# Fitting a minibinder to bacterial superoxide dismutase

This site on bacterial superoxide dismutase mixes aromatic rings, charged side chains and glycine-containing loops. The chemical problem for a helical, 92-residue minibinder is to cover the nonpolar surface without leaving nearby polar groups short of partners.

Target sequence: MSFELPALPYAMDALEPRISKETLEFHYGKHHQAYVTNLNKLVAGTEFENASLEEIIKKSSGGVFNNAAQVWNHTFYWNCLTPNAKAKPEGALAEAIAKKWGSFEAFVEAFTASAAGNFGSGWTWLVKKPSGDLEIVNTSNAATPLTGDDKPLLTCDVWEHAYYIDYRNARPKYLENFWALVNWNFVEQNFA

Starting binder: HHHLSSAEEAVDAYDKADVYEFSEKKDEWINAIYDGGPIEAAEEMIAYYKEQYEEALEAYKKGLASESLLQLYERMIAEAEFDLEKYKKAQQ

Here is the predicted structure of the unmutated complex.
């Protein structure tokens, strides 16, 4: 069995002007595709040849883990974004955020600070813990909540390839624009 | 919807070309770290970023590269040096 690059949920230029078509051609078309291609090469003829992506992430190490986790993380990231974003979450998710951080705006500030301070390349996540509690977590490089018991709700890619074409070294500017693209319907589904 | 001047366009193109190469190189070295050669990979990353910093600095002095590109390589060097120390401690 081989993995495939999933179709984007929107057109390549749909996130303009906040994330350019050029960025998606590079980030999705080259980086995400390369992780898929590498994963397929690495698992062929191994114990993981017919394993699910999630099983590989939970059980593998080395280059197999790196490429499998990045395939999953990027697929999740594209689903976290939409050209038709509503401004804020609603319902049970909104209530949980307000309970944890006091307000949506306080949550945005906390998440943004965490992502801006995520040293190096990696990901910043909103997760739901087994207790039902919400938490903001940073991971480095390919690392992902899927290796633990937390349920990922939202992620932001802070690898340089996510933002440097549009924002250069200004990760804070990328993060300001990220919020306008968050697919809160998807995050709400993940929370349920 | 923002139009750059001709000088800004040249700097933008220089920075962007570097981003493409940098991003591919980073993927290669992160794979090497995961494959069990973290100290060697980190040392190679540091050497590469220091070389790129010197090239970018020369271009910056000529008005061909941005200050933000210098800051990128400074951050990458700091990250790789921090990781190198972490990997060395893990081997002790």
């Amino acid at each position: 069995m081989s993995f495939e690059l999933p179709a984007l949920p929107y057109a390549m230029d749909a996130l303009e002007p906040r994330i350019s078509k050029e960025t998606l051609e590079f980030h999705y078309g080259k980086h995400h595709q390369a992780y898929v291609t590498n994963l397929n090469k690495l698992v062929a003829g191994t114990e993981f040849e017919n394993a699910s992506l999630e099983e590989i992430i939970k059980k593998s190490s080395g280059g197999v883990f790196n490429n499998a986790a990045q395939v999953w993380n990027h697929t999740f990231y594209w689903n976290c974004l939409t050209p038709n974003a509503k401004a804020k979450p609603e319902g049970a998710l909104a209530e949980a955020i307000a309970k944890k951080w006091g307000s949506f705006e306080a949550f945005v500030e906390a998440f943004t600070a965490s992502a801006a301070g995520n040293f190096g390349s990696g990901w910043t996540w909103l997760v739901k813990k087994p207790s039902g509690d919400l938490e903001i977590v940073n991971t480095s490089n390919a690392a992902t909540p899927l290796t633990g018991d937390d349920k990922p709700l939202l992620t932001c890619d802070v690898w340089e390839h996510a933002y440097y074409i549009d924002y250069r070294n200004a990760r804070p500017k990328y993060l300001e624009n990220f919020w306008a693209l968050v697919n809160w319907n998807f995050v709400e589904q993940n929370f349920a | 919807h923002h139009h750059l001047s001709s000088a800004e366009e040249a700097v933008d193109a220089y920075d962007k070309a570097d981003v493409y190469e940098f991003s591919e190189k980073k993927d290669e070295w992160i794979n090497a770290i995961y494959d069990g050669g973290p100290i060697e990979a980190a040392e190679e990353m540091i050497a590469y970023y220091k070389e790129q910093y010197e090239e970018a600095l020369e271009a910056y002095k000529k008005g061909l590269a941005s200050e933000s590109l210098l800051q990128l390589y400074e951050r990458m060097i700091a990250e790789a040096e921090f990781d190198l120390e972490k990997y060395k401690k893990a081997q002790q």

All structures and binding outcomes here are computed predictions, not measurements.

Binder helix 1 runs from target R168, past target W159, to the loop around target A142. Helix 3 meets target F119, E160 and Y164. Each candidate carries substitutions in the binder and is compared with the reference, the best design so far.

## Helix 1 and the near end of helix 3

Q: Is the S23M candidate a worse binder than the reference?

A: No, it is predicted to bind about the same. Serine only grazes the target, whereas methionine rests against target H161 and I165. Binder K16 loses packing, however, and binder Y34 and R75 lose hydrogen bonds, which may cancel the gain. S23 stays.

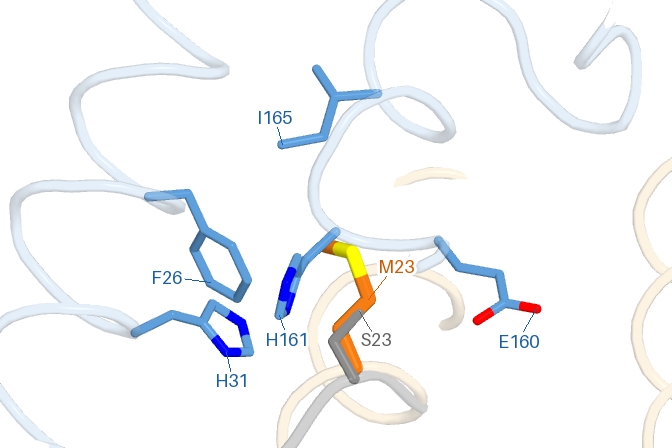
S23M near target F26, H31, E160, H161 and I165, with the old side chain gray, the new one orange and target residues blue. Throughout, dashed lines are the polar contacts of just the one model drawn; the discussion ignores those that don't recur across predictions.

Q: In which direction does F22P shift affinity?

A: Steeply downward, by prediction. Phenylalanine lies against target E160, but with proline the binder cannot be placed reliably. Proline lacks a backbone NH and probably disrupts helix 1. F22 stays.

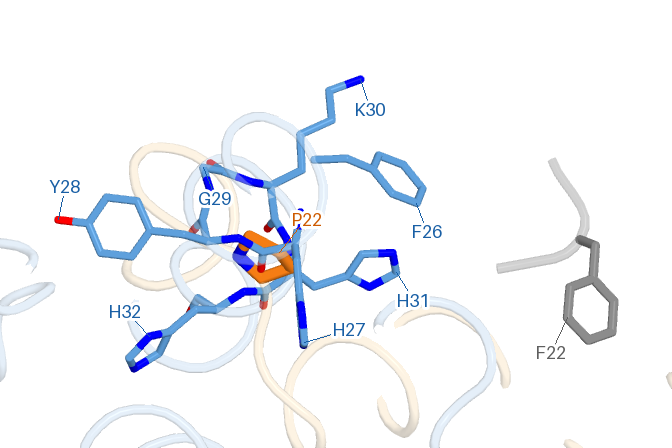
F22P laid onto the earlier pose, beside target residues F26 through H32.

Q: Which binds more strongly, the candidate with Y20R and S68D or the reference?

A: The candidate is predicted to be far stronger and becomes the reference. At position 20, a hydrogen bond to target E22 becomes a salt bridge, and packing persists on target F26 though not I165. Serine 68 hardly reaches the target, while aspartate leans on target R168 and makes a backbone hydrogen bond to target N169. Better charge matching is plausible, but either substitution could be responsible.

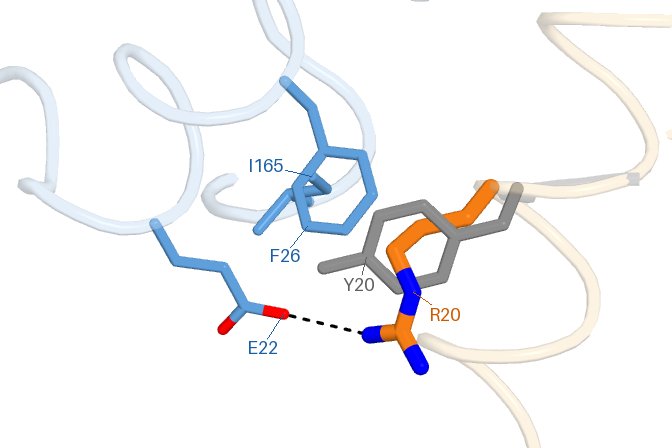
Y20R with target E22, F26 and I165.

Q: Up, down or flat: binding after D35N with D68R?

A: Far down in the prediction, so neither is kept. Asparagine preserves the hydrogen bond to the backbone of target G63. Arginine gives up the backbone hydrogen bond to target N169 and brings positive charge beside target R168, suggesting repulsion.

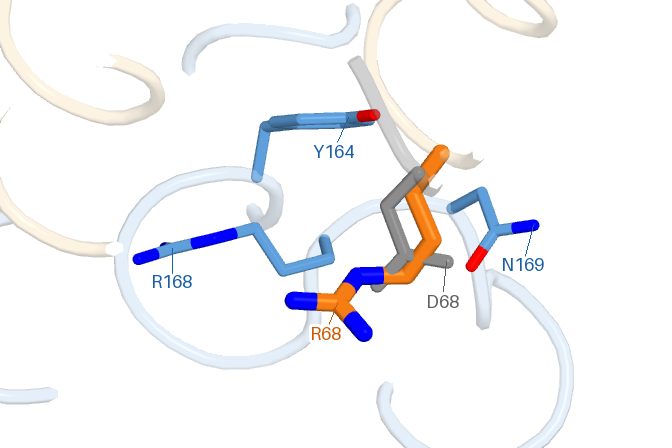
D68R with target Y164, R168 and N169.

## The middle of helix 1 and neighboring helix 3

Q: Does E24F reduce binding?

A: Yes, predicted binding falls sharply, and E24 stays. Glutamate only brushes target H31, and phenylalanine finds no lasting partner. The binder shifts, losing contacts that include its D15 salt bridge to target R168 and its N31 hydrogen bond to target N67. The local contacts do not explain the shift.

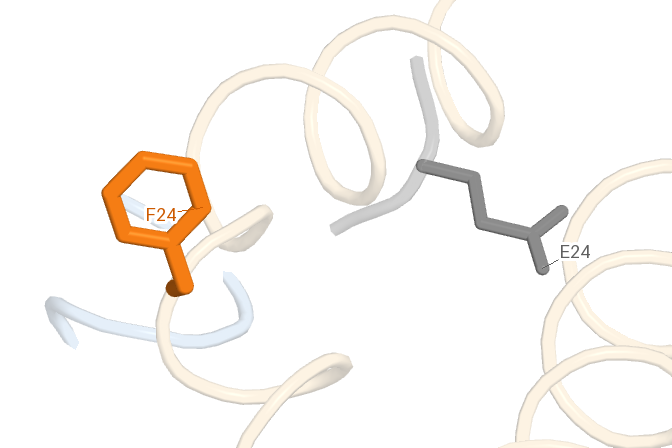
E24F, with the old binder laid onto the new pose.

Q: How should F22M be ranked against the reference?

A: Above it in predicted binding, so M22 is carried forward. Phenylalanine touches target E160, whereas methionine has no stable target contact. The contacts leave this gain unexplained.

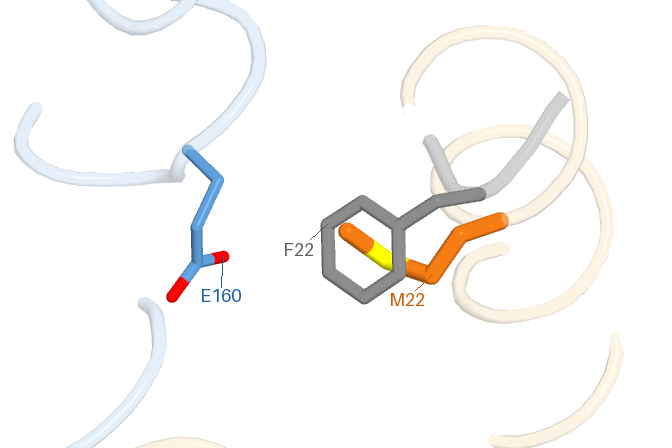
F22M with target E160.

Q: Is the binder worse after L72N?

A: No, it is expected to bind about equally, and L72 stays. Both side chains sit against target Y164, so this contact seems to tolerate a polar residue. Binder R75 loses its hydrogen bond to target Y163 without evident cost.

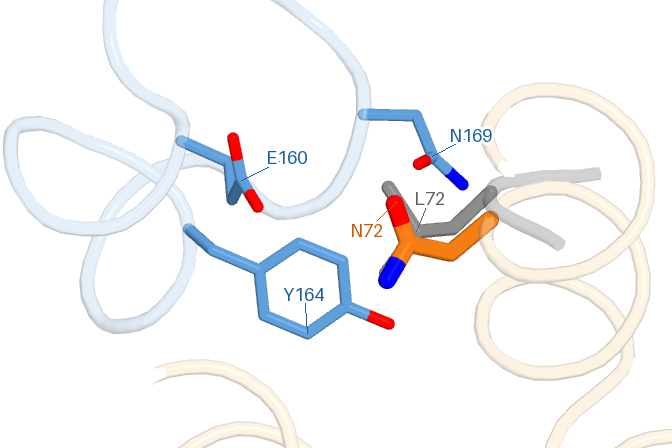
L72N with target E160, Y164 and N169.

Q: Which way does affinity move after R20Y with L69M?

A: Predicted affinity drops a long way, and both are discarded. Arginine rests on target F26, and tyrosine extends that contact to target K30 and H31. Position 69 skims target Y164 either way. Despite some gains elsewhere, binder K26 loses its salt bridge to target E160, and binder D27 and N31 lose hydrogen bonds. Added packing may not repay those polar losses.

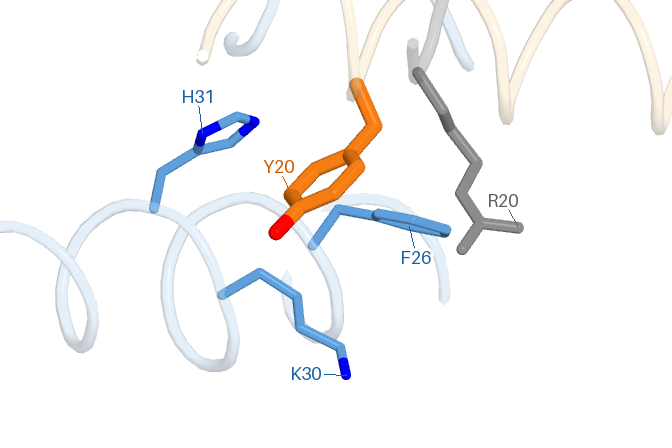
R20Y with target F26, K30 and H31.

## Along helix 3 and out to the target's loops

Q: Rank L69F with E79P against the reference: which binds more strongly?

A: The reference, by a wide predicted margin, so it stands. Position 69 loses its faint contact with target Y164. Proline 79 still meets target F119 and G120, and even removes a negative charge near target E160. It may distort helix 3, although its effect is not isolated.

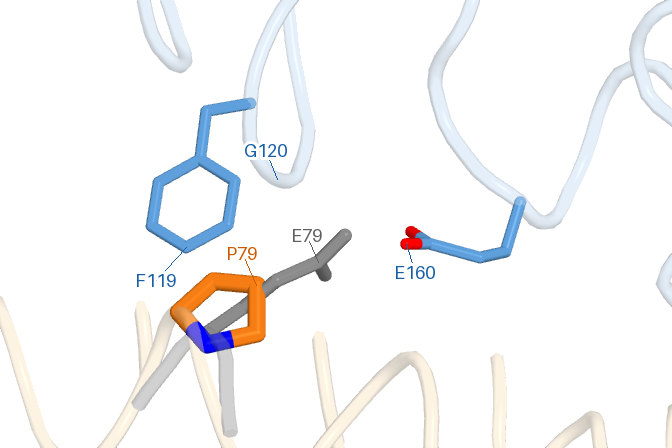
E79P with target F119, G120 and E160.

Q: Is binding up, down or flat after D35L with M76K?

A: Modelled binding is sharply down, and neither is kept. The binder adopts a different pose. Position 35 trades its hydrogen bond to target G63 for packing on target F26. Methionine 76 lies against target E160, but lysine finds no steady partner, so an opposite charge nearby does not guarantee a salt bridge.

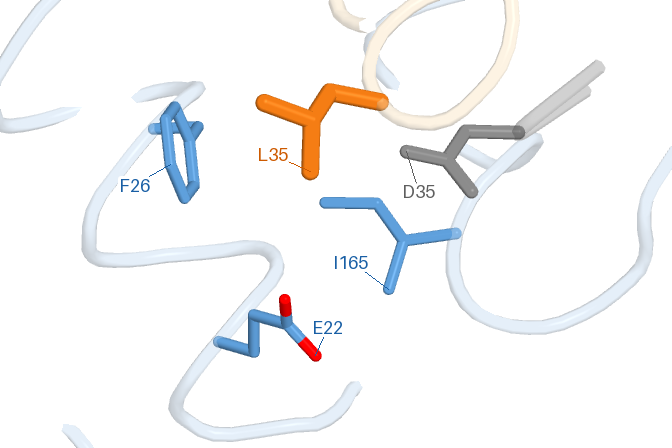
D35L with target E22, F26 and I165, the old binder laid onto the new pose.

Q: Do D15N and Y34Q together reduce binding?

A: Yes, greatly in the prediction, and no dependable pose emerges. Binder D15 forms a salt bridge with target R168. Binder Y34 nestles among target G62, F65, N66, N141 and A142, hydrogen bonding to the backbone of target A142 and A143. Losing the charge, the ring or both probably removes an anchor. The reference stands.

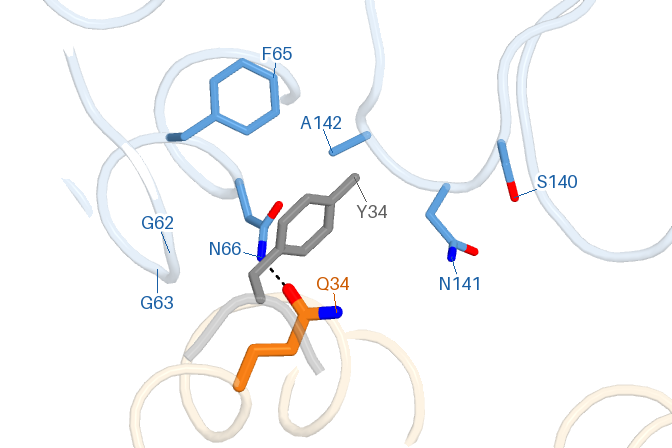
Y34Q with target G62, F65, N66, N141 and A142.

## Around target Y164, E22 and G63

Q: Where does K16A with V19F rank against the reference?

A: Above it in predicted binding, making this the new reference. Alanine surrenders a salt bridge to target E22. Valine meets only target Y164, while phenylalanine reaches target F26, E160, H161, Y164 and I165. Binder S23 and E24 also settle against target F26. Filling this largely aromatic recess plausibly helps, though the substitutions arrive together.

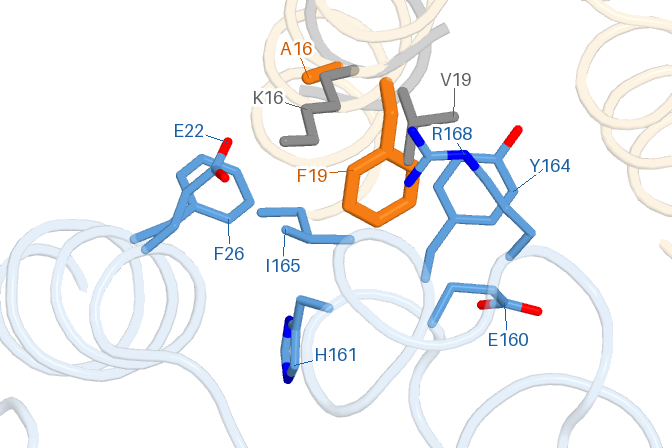
V19F and K16A with target E22, F26, E160, H161, Y164 and I165.

Q: Does D35Q with R75I make a worse binder?

A: No, computed binding is about the same, and the reference stays. Glutamine touches target G63 without aspartate's hydrogen bond. Isoleucine replaces a salt bridge to target E160 and a hydrogen bond to target N169 with packing on the latter. Binder K26 gains packing on target E160, perhaps compensating.

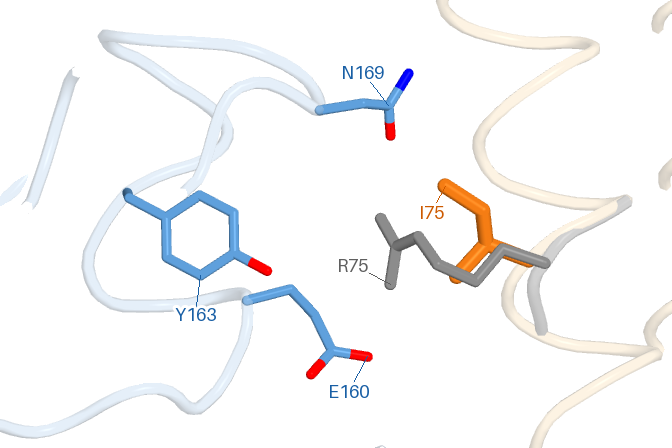
R75I with target E160, Y163 and N169.

Q: In which direction does F19L move affinity?

A: Downward, with a large predicted loss, so F19 stays. Leucine touches target Y164 and R168 but misses target F26, E160, H161 and I165. Binder S23 and E24 also lose their packing on target F26. This lone substitution suggests that the recess needs the ring's size and shape as well as hydrophobicity.

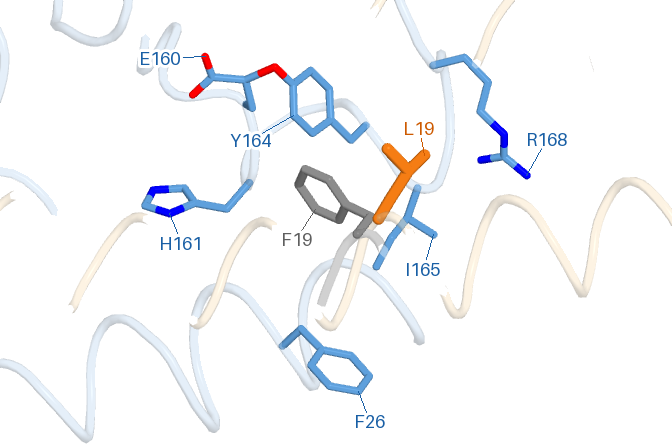
F19L with target F26, E160, H161, Y164, I165 and R168.

Q: Which binds more strongly, A16L with R20M or the reference?

A: The reference is predicted to be much stronger and is retained. Alanine's slight contact with target E22 disappears, as do arginine's salt bridge to it and packing on target F26. Neither replacement holds a contact, and the pose shifts. This acidic edge may need a polar partner.

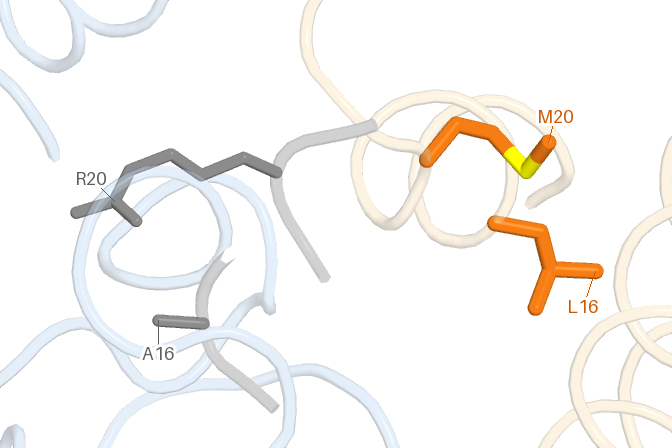
R20M and A16L, with the old binder laid onto the new pose.

Q: Up, down or flat: binding after D35N alone?

A: Flat, as modelled, and D35 stays. Asparagine keeps the hydrogen bond to the backbone of target G63 and adds contact with target G62. Charge seems dispensable here, which points to D68R as the likely cause of the earlier paired loss, although the reference has since changed.

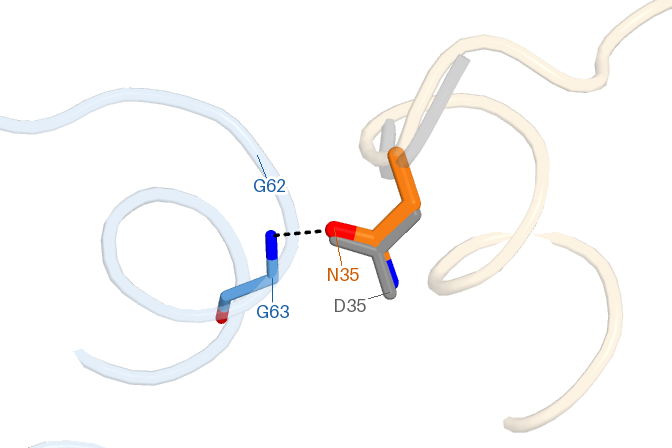
D35N with target G62 and G63.

Q: Does D35E with D83M reduce binding?

A: No, predicted binding holds, and the reference is unchanged. Glutamate exchanges the hydrogen bond to target G63 for packing. Position 83 goes from grazing target F119 to grazing target N141, suggesting a peripheral role.

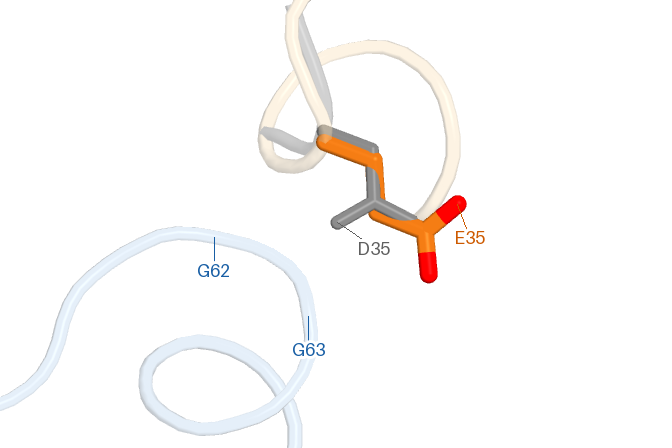
D35E with target G62 and G63.

## The interface as a whole

The best design carries K16A, V19F, Y20R, F22M and S68D. It is predicted to bind far better than the start, with a confidently modelled interface.

Final binder: HHHLSSAEEAVDAYDAADFREMSEKKDEWINAIYDGGPIEAAEEMIAYYKEQYEEALEAYKKGLASEDLLQLYERMIAEAEFDLEKYKKAQQ

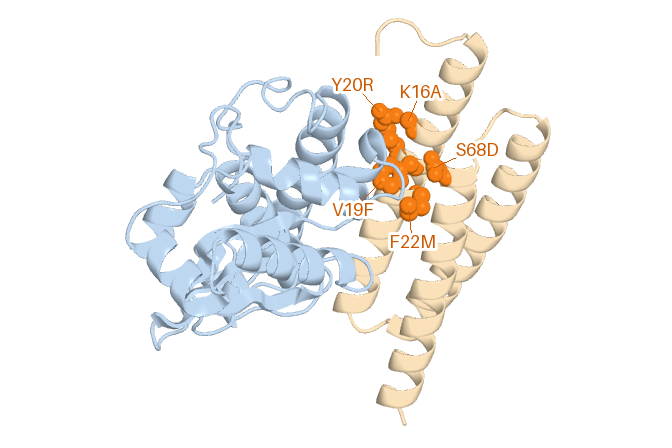
The final complex, with the target pale blue, the binder pale orange and side chains that differ from the start as orange spheres.

The predictions favor an aromatic ring at binder position 19, between target F26 and Y164. On evidence from paired substitutions, they also favor complementary charges, with binder R20 facing target E22 and binder D15 and D68 near target R168, and retaining binder Y34 against the target's loops. The favored designs keep a polar center, where binder K26 pairs with target E160, binder D27 with target H31 and Y35, and binder N31 with target N66 and N67.

Methionine is preferred to phenylalanine at binder position 22, and glutamate to phenylalanine at 24. Positions 23, 72, 75 and 83 appear more forgiving, as does 35 among polar residues. The predictions argue against proline within the helices, positive charge beside target R168, and nonpolar residues at both 16 and 20, which leave target E22 without its partner.